Editing a minibinder against a bacterial outer membrane lipoprotein-sorting protein

Target sequence: MKHALALVTGWLLLFSGSAHATEPDAAEILKTSDRARGGGLPGIRWTVRITPVNGAEAEPERVLLLKAHATASLAETREPVRFKGSKLLQVDRNMWMSRPGLRKPIPISPRQKLSGQASQGDIASTNYATDYKAKLLREEEIEGEATYVLELTAVNTFCTYDRITYWVSKARHVGVKADFISLSGKRLKSATFEYANQLSHDGKTFPFVSRMTIQDALTSAKTTLEYSDVQVAELPRGTFDVNRLGN

Starting binder, 69 residues: DEDDMVEFAVEMFRRLREEDEDGDGDDEDRIEFIAFMIEFIFMFFGGFSDEEAQRIARRVRRRLRALLQ

A model of the two together, with the target as the first chain:
Amino acid sequence: MKHALALVTGWLLLFSGSAHATEPDAAEILKTSDRARGGGLPGIRWTVRITPVNGAEAEPERVLLLKAHATASLAETREPVRFKGSKLLQVDRNMWMSRPGLRKPIPISPRQKLSGQASQGDIASTNYATDYKAKLLREEEIEGEATYVLELTAVNTFCTYDRITYWVSKARHVGVKADFISLSGKRLKSATFEYANQLSHDGKTFPFVSRMTIQDALTSAKTTLEYSDVQVAELPRGTFDVNRLGN
Amino acid sequence: DEDDMVEFAVEMFRRLREEDEDGDGDDEDRIEFIAFMIEFIFMFFGGFSDEEAQRIARRVRRRLRALLQ
């Protein structure tokens, strides 16, 4: 009688230990968070308005039309007019730049040593889960919102940043804050994300990024990316063909 | 770093000349393309002002033209 009761108690403890197998999966948290930035969708087009702010001075309007799917993105310049029609293509780990009248696109490295606030990886990358290995560091509350804090480590040398500290909302399943970190451990810049856009796909509606605000770590420089006209789109065959960049 | 970007422009210039299999490219066209590319990247992705991006592009033009003399 007493021995049967002890065995049942021991089994409950063993099953409770097995319940720890439901710990948050950092890779799945990251992959899910990519959805609100375009990850896992068949094709997306949107407009990005880029506003750099350095003090009180207004800057010329900078507007890109973006098209993306899981492994490729294309950015075409709309404003300012002197760059209109210039294109930046990324397919997997490769990038090319073209402009109207250029016969042959020029290859560019995504990690080409461009210091700055709004890198190509900030604007056109839709899929951190492909480029980074995620590790759960801790949980943290930001302005009353519970988050998972992930350490993202670049899986190759072509990633824009060596490491990212990434805060993902537990309730909304979206990234709300990021710190971008050099190999030496220095914070290069930080970003916050807002999700006021919505997309519909396969009868489901989900949030989509509406604003990314990037703050330089050492100066007062700030860049705001505003995302509008967001649509799931059928992208024509050849949209991401490097051989078609020059028209 | 601006100096690093100028050295990147020099590297790009050499690569464009080496990759011209037909030999019919013009060095002034290469210089203008590289200056345009640097200005575009700085303006859209580097967070620099329009004036700063144009200044860097002018510096790149001067440096590359000096290589032809």

The site on this lipoprotein-sorting protein includes nonpolar residues such as L64, F83, L88 and M97, along with charged ones such as E59, R62, R82 and R99. The binder meets it mainly through helix 2. All structures and outcomes here are computed, not measured. Each mutant is made from the working design, the best so far, and compared with it. Edits always refer to binder residues.

1. Q: Would the binder bind better or worse after F40A/I41L? A: Worse, by prediction. In helix 2, F40 lies against target F83 and M97, and I41 against target L114. Alanine removes a large ring, plausibly leaving a gap, but the mutant cannot be placed reliably and the two edits cannot be separated.

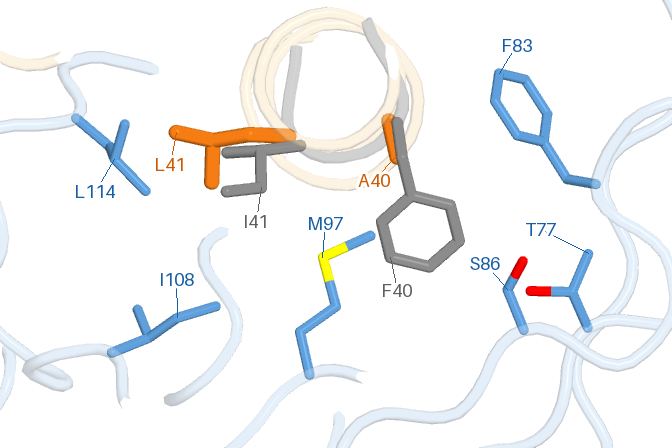
F40A/I41L overlaid on the earlier pose near target F83, M97 and L114, with old side chains gray, new ones orange and target residues blue. Throughout, dashed lines are the polar contacts of just the one model drawn; the text follows the consensus of the predictions, so the two can differ.

2. Q: Quick sanity check on F8I: gain, loss, or wash? A: A predicted loss. F8, in helix 1, rests against target Q112. Branched isoleucine may cover that residue less well than a flat ring, though the mutant's position is too uncertain to confirm this.

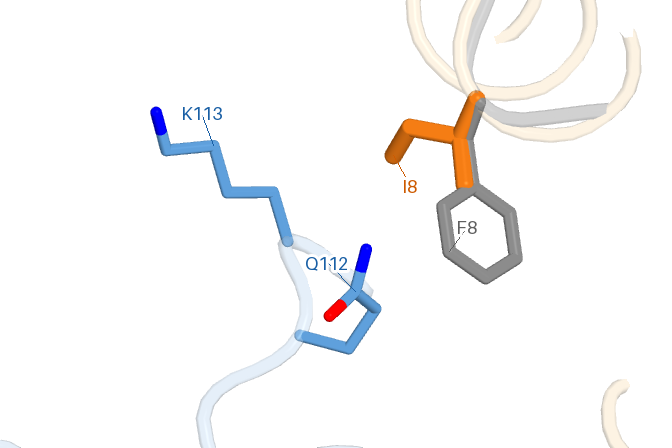
F8I overlaid on the earlier pose, beside target Q112 and K113.

3. Q: On a budget that covers only improved binders, does F33D qualify? A: It qualifies; predicted binding goes up. In helix 2, F33 touches target R99, L102 and I106. Aspartate stays against L102 and forms a salt bridge with R99, suggesting that a complementary charge is worth more here than nonpolar bulk. F33D enters the working design.

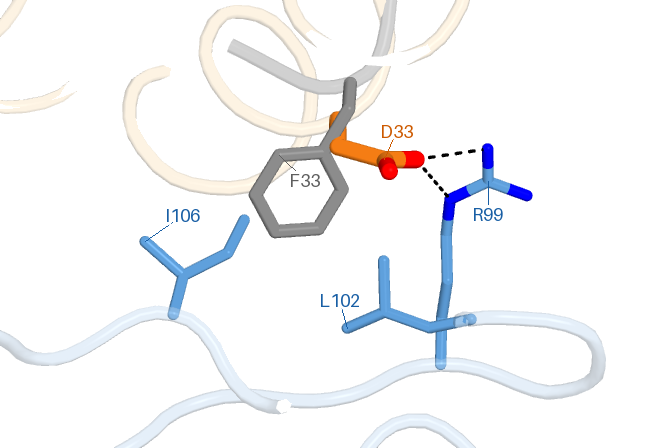
F33D with target R99, L102 and I106.

4. Q: Could M12A/F40Y cost the binder some of its grip? A: No, the modelled grip tightens. M12 in helix 1 only grazes target I106 and P107, and alanine makes no lasting contact. Y40 keeps a ring against target F83 and M97, trades L88 for T77 and S86, and hydrogen-bonds to T77. Its added hydroxyl is a likely contributor, although neither edit is tested alone. Both are carried forward.

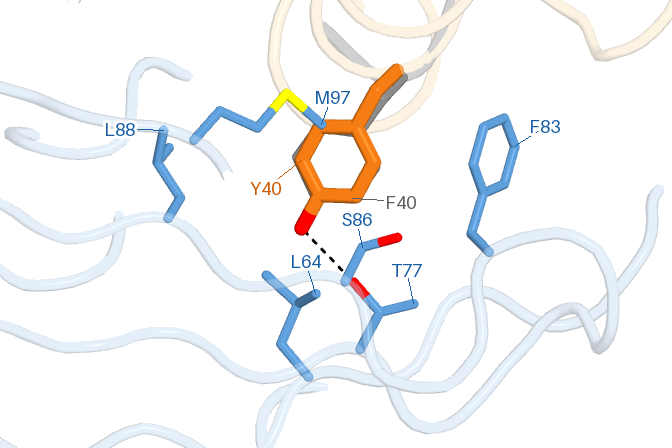
F40Y among target T77, F83, S86, L88 and M97.

5. Q: Would the binder bind better or worse after I41F/M43Q? A: Far worse, the prediction says, and no trustworthy pose emerges. Beforehand, I41 touches target L114, while M43 in helix 2 lies against target P60, R62, P80 and F83. Glutamine puts a polar amide in that largely nonpolar setting, but the larger ring at 41 could also be responsible.

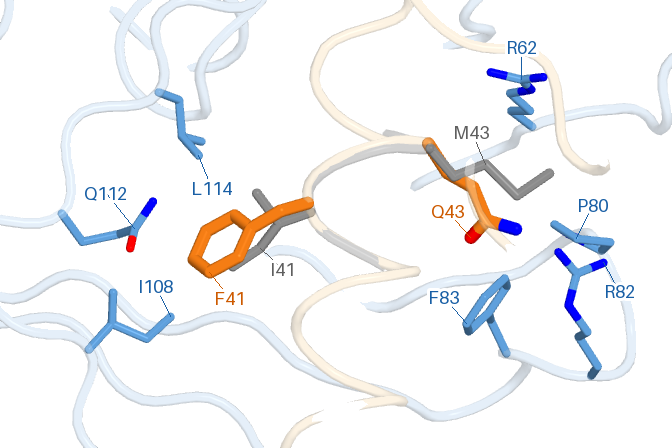
I41F/M43Q overlaid on the earlier pose, near target R62, P80, F83 and L114.

6. Q: Is I41F alone a gain, a loss, or a wash? A: A computed wash. The side chain exchanges target L114 for I108 and Q112, so there seems to be room for a ring. This points to M43Q as the source of the previous loss, at least alongside F41. The working design keeps I41.

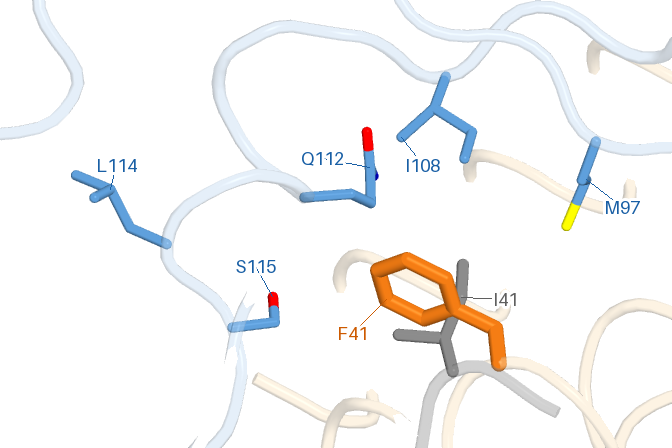
I41F with target I108, Q112 and L114.

7. Q: If only improvements are worth making, does E39R/F44L/S49N qualify? A: It doesn't; predicted binding falls steeply. In helix 2, E39 forms a salt bridge with target R82, and F44 nestles among target R62, L64, T77, P80 and F83. Loop residue S49 just brushes target E59 and R62. Arginine at 39 could repel R82, and leucine could underfill the space at 44, but without a dependable pose both are conjecture.

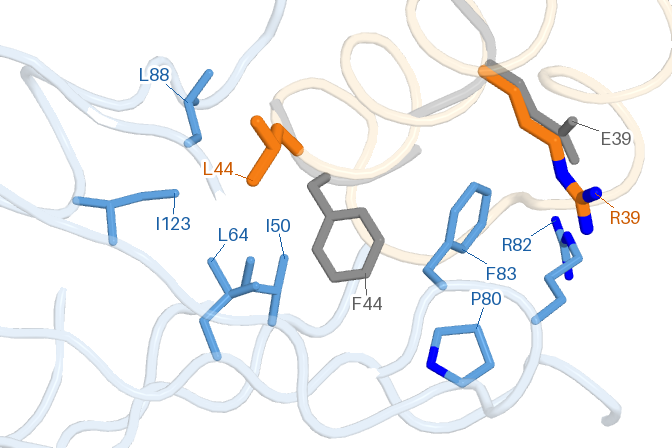
E39R and F44L overlaid on the earlier pose, near target L64, P80, R82 and F83.

8. Q: Could I34V/M43Q/D50R weaken the binder's hold? A: Yes, it is predicted to loosen. Q43 keeps its backbone hydrogen bond to target R62 but loses methionine's nonpolar contacts. In helix 3, R50 still touches target P60 but gives up aspartate's salt bridge to R82 and backbone hydrogen bond to E59. Position 34, in helix 2, goes from no stable contact to grazing target I106. The losses at 43 and 50 may both matter.

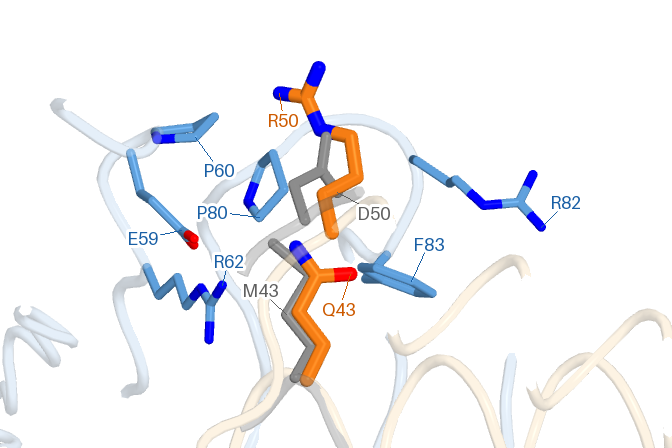
M43Q and D50R with target E59, P60, R62, R82 and F83.

9. Q: Would binding be better or worse after D20N/M43Q? A: Far worse, as modelled. Loop residue D20 has no regular partner, and asparagine scarcely reaches target R103. Q43 holds on to the R62 backbone bond and F83 on the target, but leaves P60 and P80. Elsewhere, binder F45 loses target A118, and binder R61 comes near the like-charged target R82. Glutamine is again the likelier cause, though the contacts do not readily explain why this drop exceeds the last.

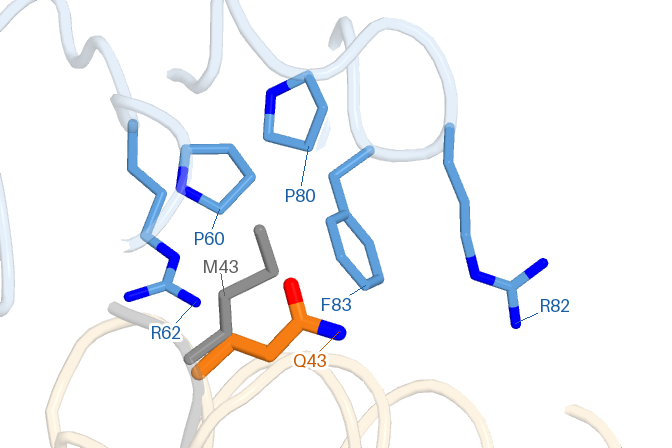
M43Q with target P60, R62, P80 and F83.

10. Q: Quick check on E11Y/M43F: gain, loss, or wash? A: A wash, by prediction. E11 in helix 1 lightly touches target R111, and tyrosine finds no lasting partner. F43 reproduces methionine's contacts with target P60, R62, P80 and F83, suggesting that this position needs nonpolar bulk more than methionine itself. Neither edit is kept.

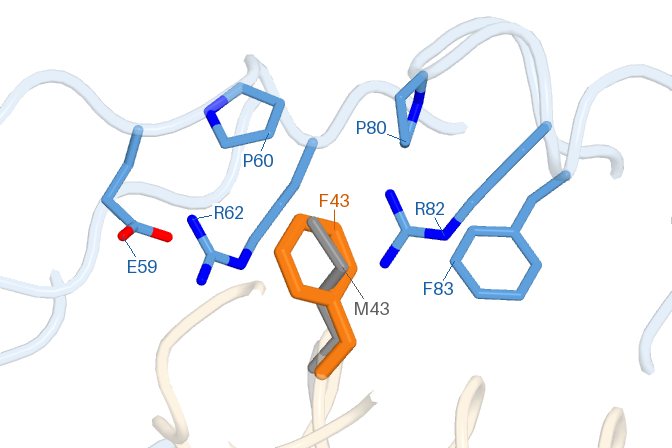
M43F with target P60, R62, P80 and F83.

11. Q: With funds only for stronger binders, does D33S/F44Y/F45Q make the cut? A: It doesn't; computed binding goes down, and the binder shifts position. S33 loses the salt bridge to target R99. Y44 leaves the cluster around target L64 and F83 for L114 and S115. F45, in helix 2, lies against target L88, I123 and A118 through Q120, whereas glutamine only skims E59 and Q112. Added polarity may unseat these rings, but the lost charge could contribute too.

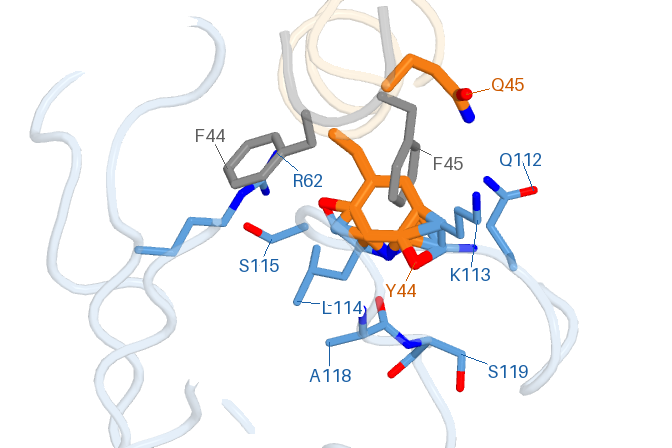
F44Y and F45Q near target R62, L114, S115 and A118, with the old binder overlaid on the new pose.

12. Q: Could I38F/I41F/S49T cost the binder some grip? A: No, the predicted grip tightens. I38 in helix 2 has no consistent contact, but phenylalanine reaches target M97. F41 leaves target L114 for L88, M97 and I108, and T49 settles against target E59. Binder F36 and Y40 lose touch with M97 as the new rings take over. Since I41F alone is neutral, the gain presumably needs one or both companion edits. All three join the working design.

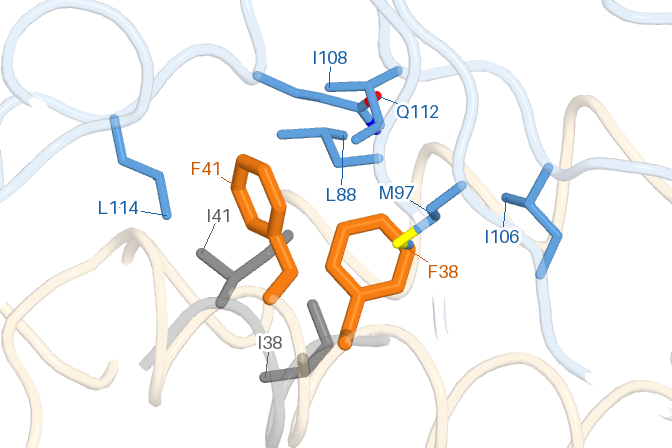
I38F and I41F with target L88, M97, I108 and L114.

13. Q: Would the binder bind better or worse after D29S? A: Neither; it should be similar, by prediction. D29 in helix 2 only grazes target R103, and serine makes no regular contact, so this charge seems to add little. Binder F8 also loses a backbone hydrogen bond to target Q112, without evident cost. D29 stays.

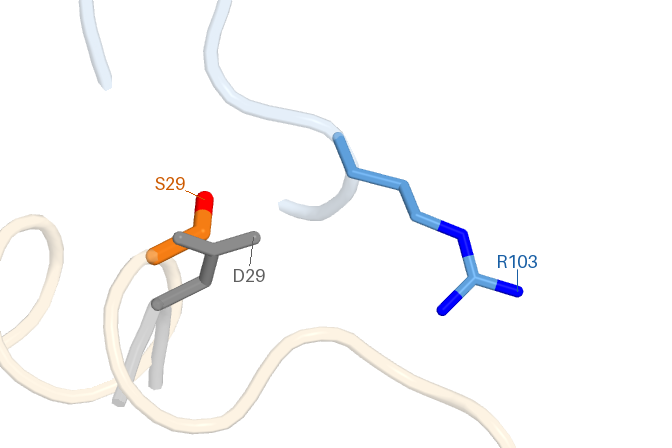
D29S beside target R103.

14. Q: Is E19G/D24E/D50R a gain, a loss, or a wash? A: A large predicted loss. Position 19 in helix 1 brushes target K104 before and after, and loop position 24 has no stable contact either way. R50 gains a salt bridge to target E59 but loses aspartate's bridge to R82, its backbone bond to E59 and its contact with P60. Binder Y40 and M43 also slip off target T77 and F83, respectively. The charge reversal may disturb neighbouring contacts, and glycine could destabilize helix 1.

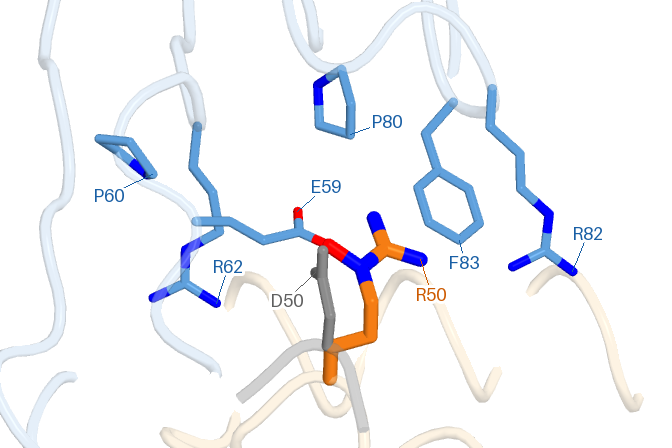
D50R with target E59, P60 and R82.

15. Q: If only better binding earns a place, does M43Q/F44V qualify? A: It doesn't; modelled binding drops sharply. Q43 keeps the backbone bond to target R62 and touches F83, but loses P80. V44 retains only target R62, giving up L64, T77, P80 and F83. Valine is probably too short to replace the ring, though glutamine may account for much of the drop.

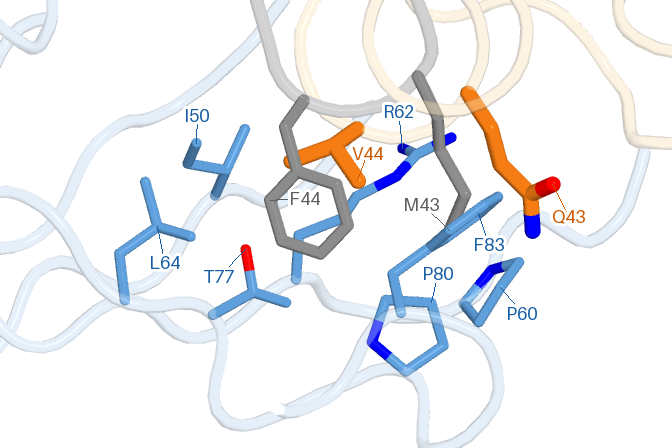
M43Q/F44V with target R62, L64, T77, P80 and F83.

16. Q: Could E19D loosen the binder's grip? A: No, the predicted grip stays about as before. Both acids make only glancing contact with target K104, so shortening the side chain seems to matter little. E19 stays.

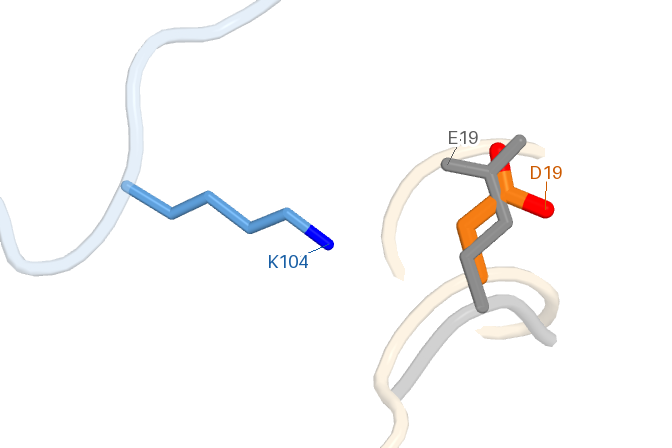
E19D beside target K104.

The best design overall is mutant 12, carrying M12A/F33D/I38F/Y-for-F at 40 (F40Y)/I41F/S49T. It has a confidently modelled interface and is predicted to bind far better than the start.

Final binder: DEDDMVEFAVEAFRRLREEDEDGDGDDEDRIEDIAFMFEYFFMFFGGFTDEEAQRIARRVRRRLRALLQ

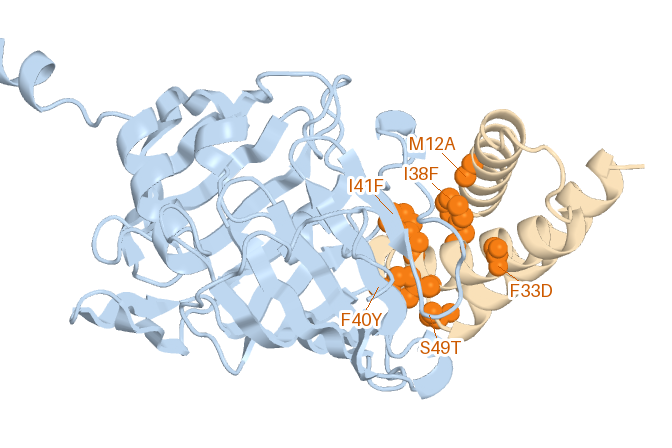
The final complex, with the target pale blue, the binder pale orange and side chains that differ from the start shown as orange spheres.

What does this target want? The predictions favor large nonpolar side chains along binder helix 2: methionine or phenylalanine at 43 against target P80 and F83, phenylalanine at 44 and 45 against target L64 and its neighbours, and rings at 38 and 41 together over target M97. Tyrosine suits position 40, where its hydroxyl can reach target T77. In helix 1, phenylalanine is preferred to isoleucine at 8, beside target Q112.

Around this core, they favor acids facing target arginines: binder D33 with R99, and binder E39 and D50 with R82. Binder positions 19 and 29, which only graze the target, accept the single edits tried with little predicted change.

They argue against glutamine at 43, smaller side chains at 40 or 44, polar groups at 44 and 45, and arginine at 39 or 50. These edits all come in combinations, so their individual costs are uncertain; the evidence is strongest against M43Q.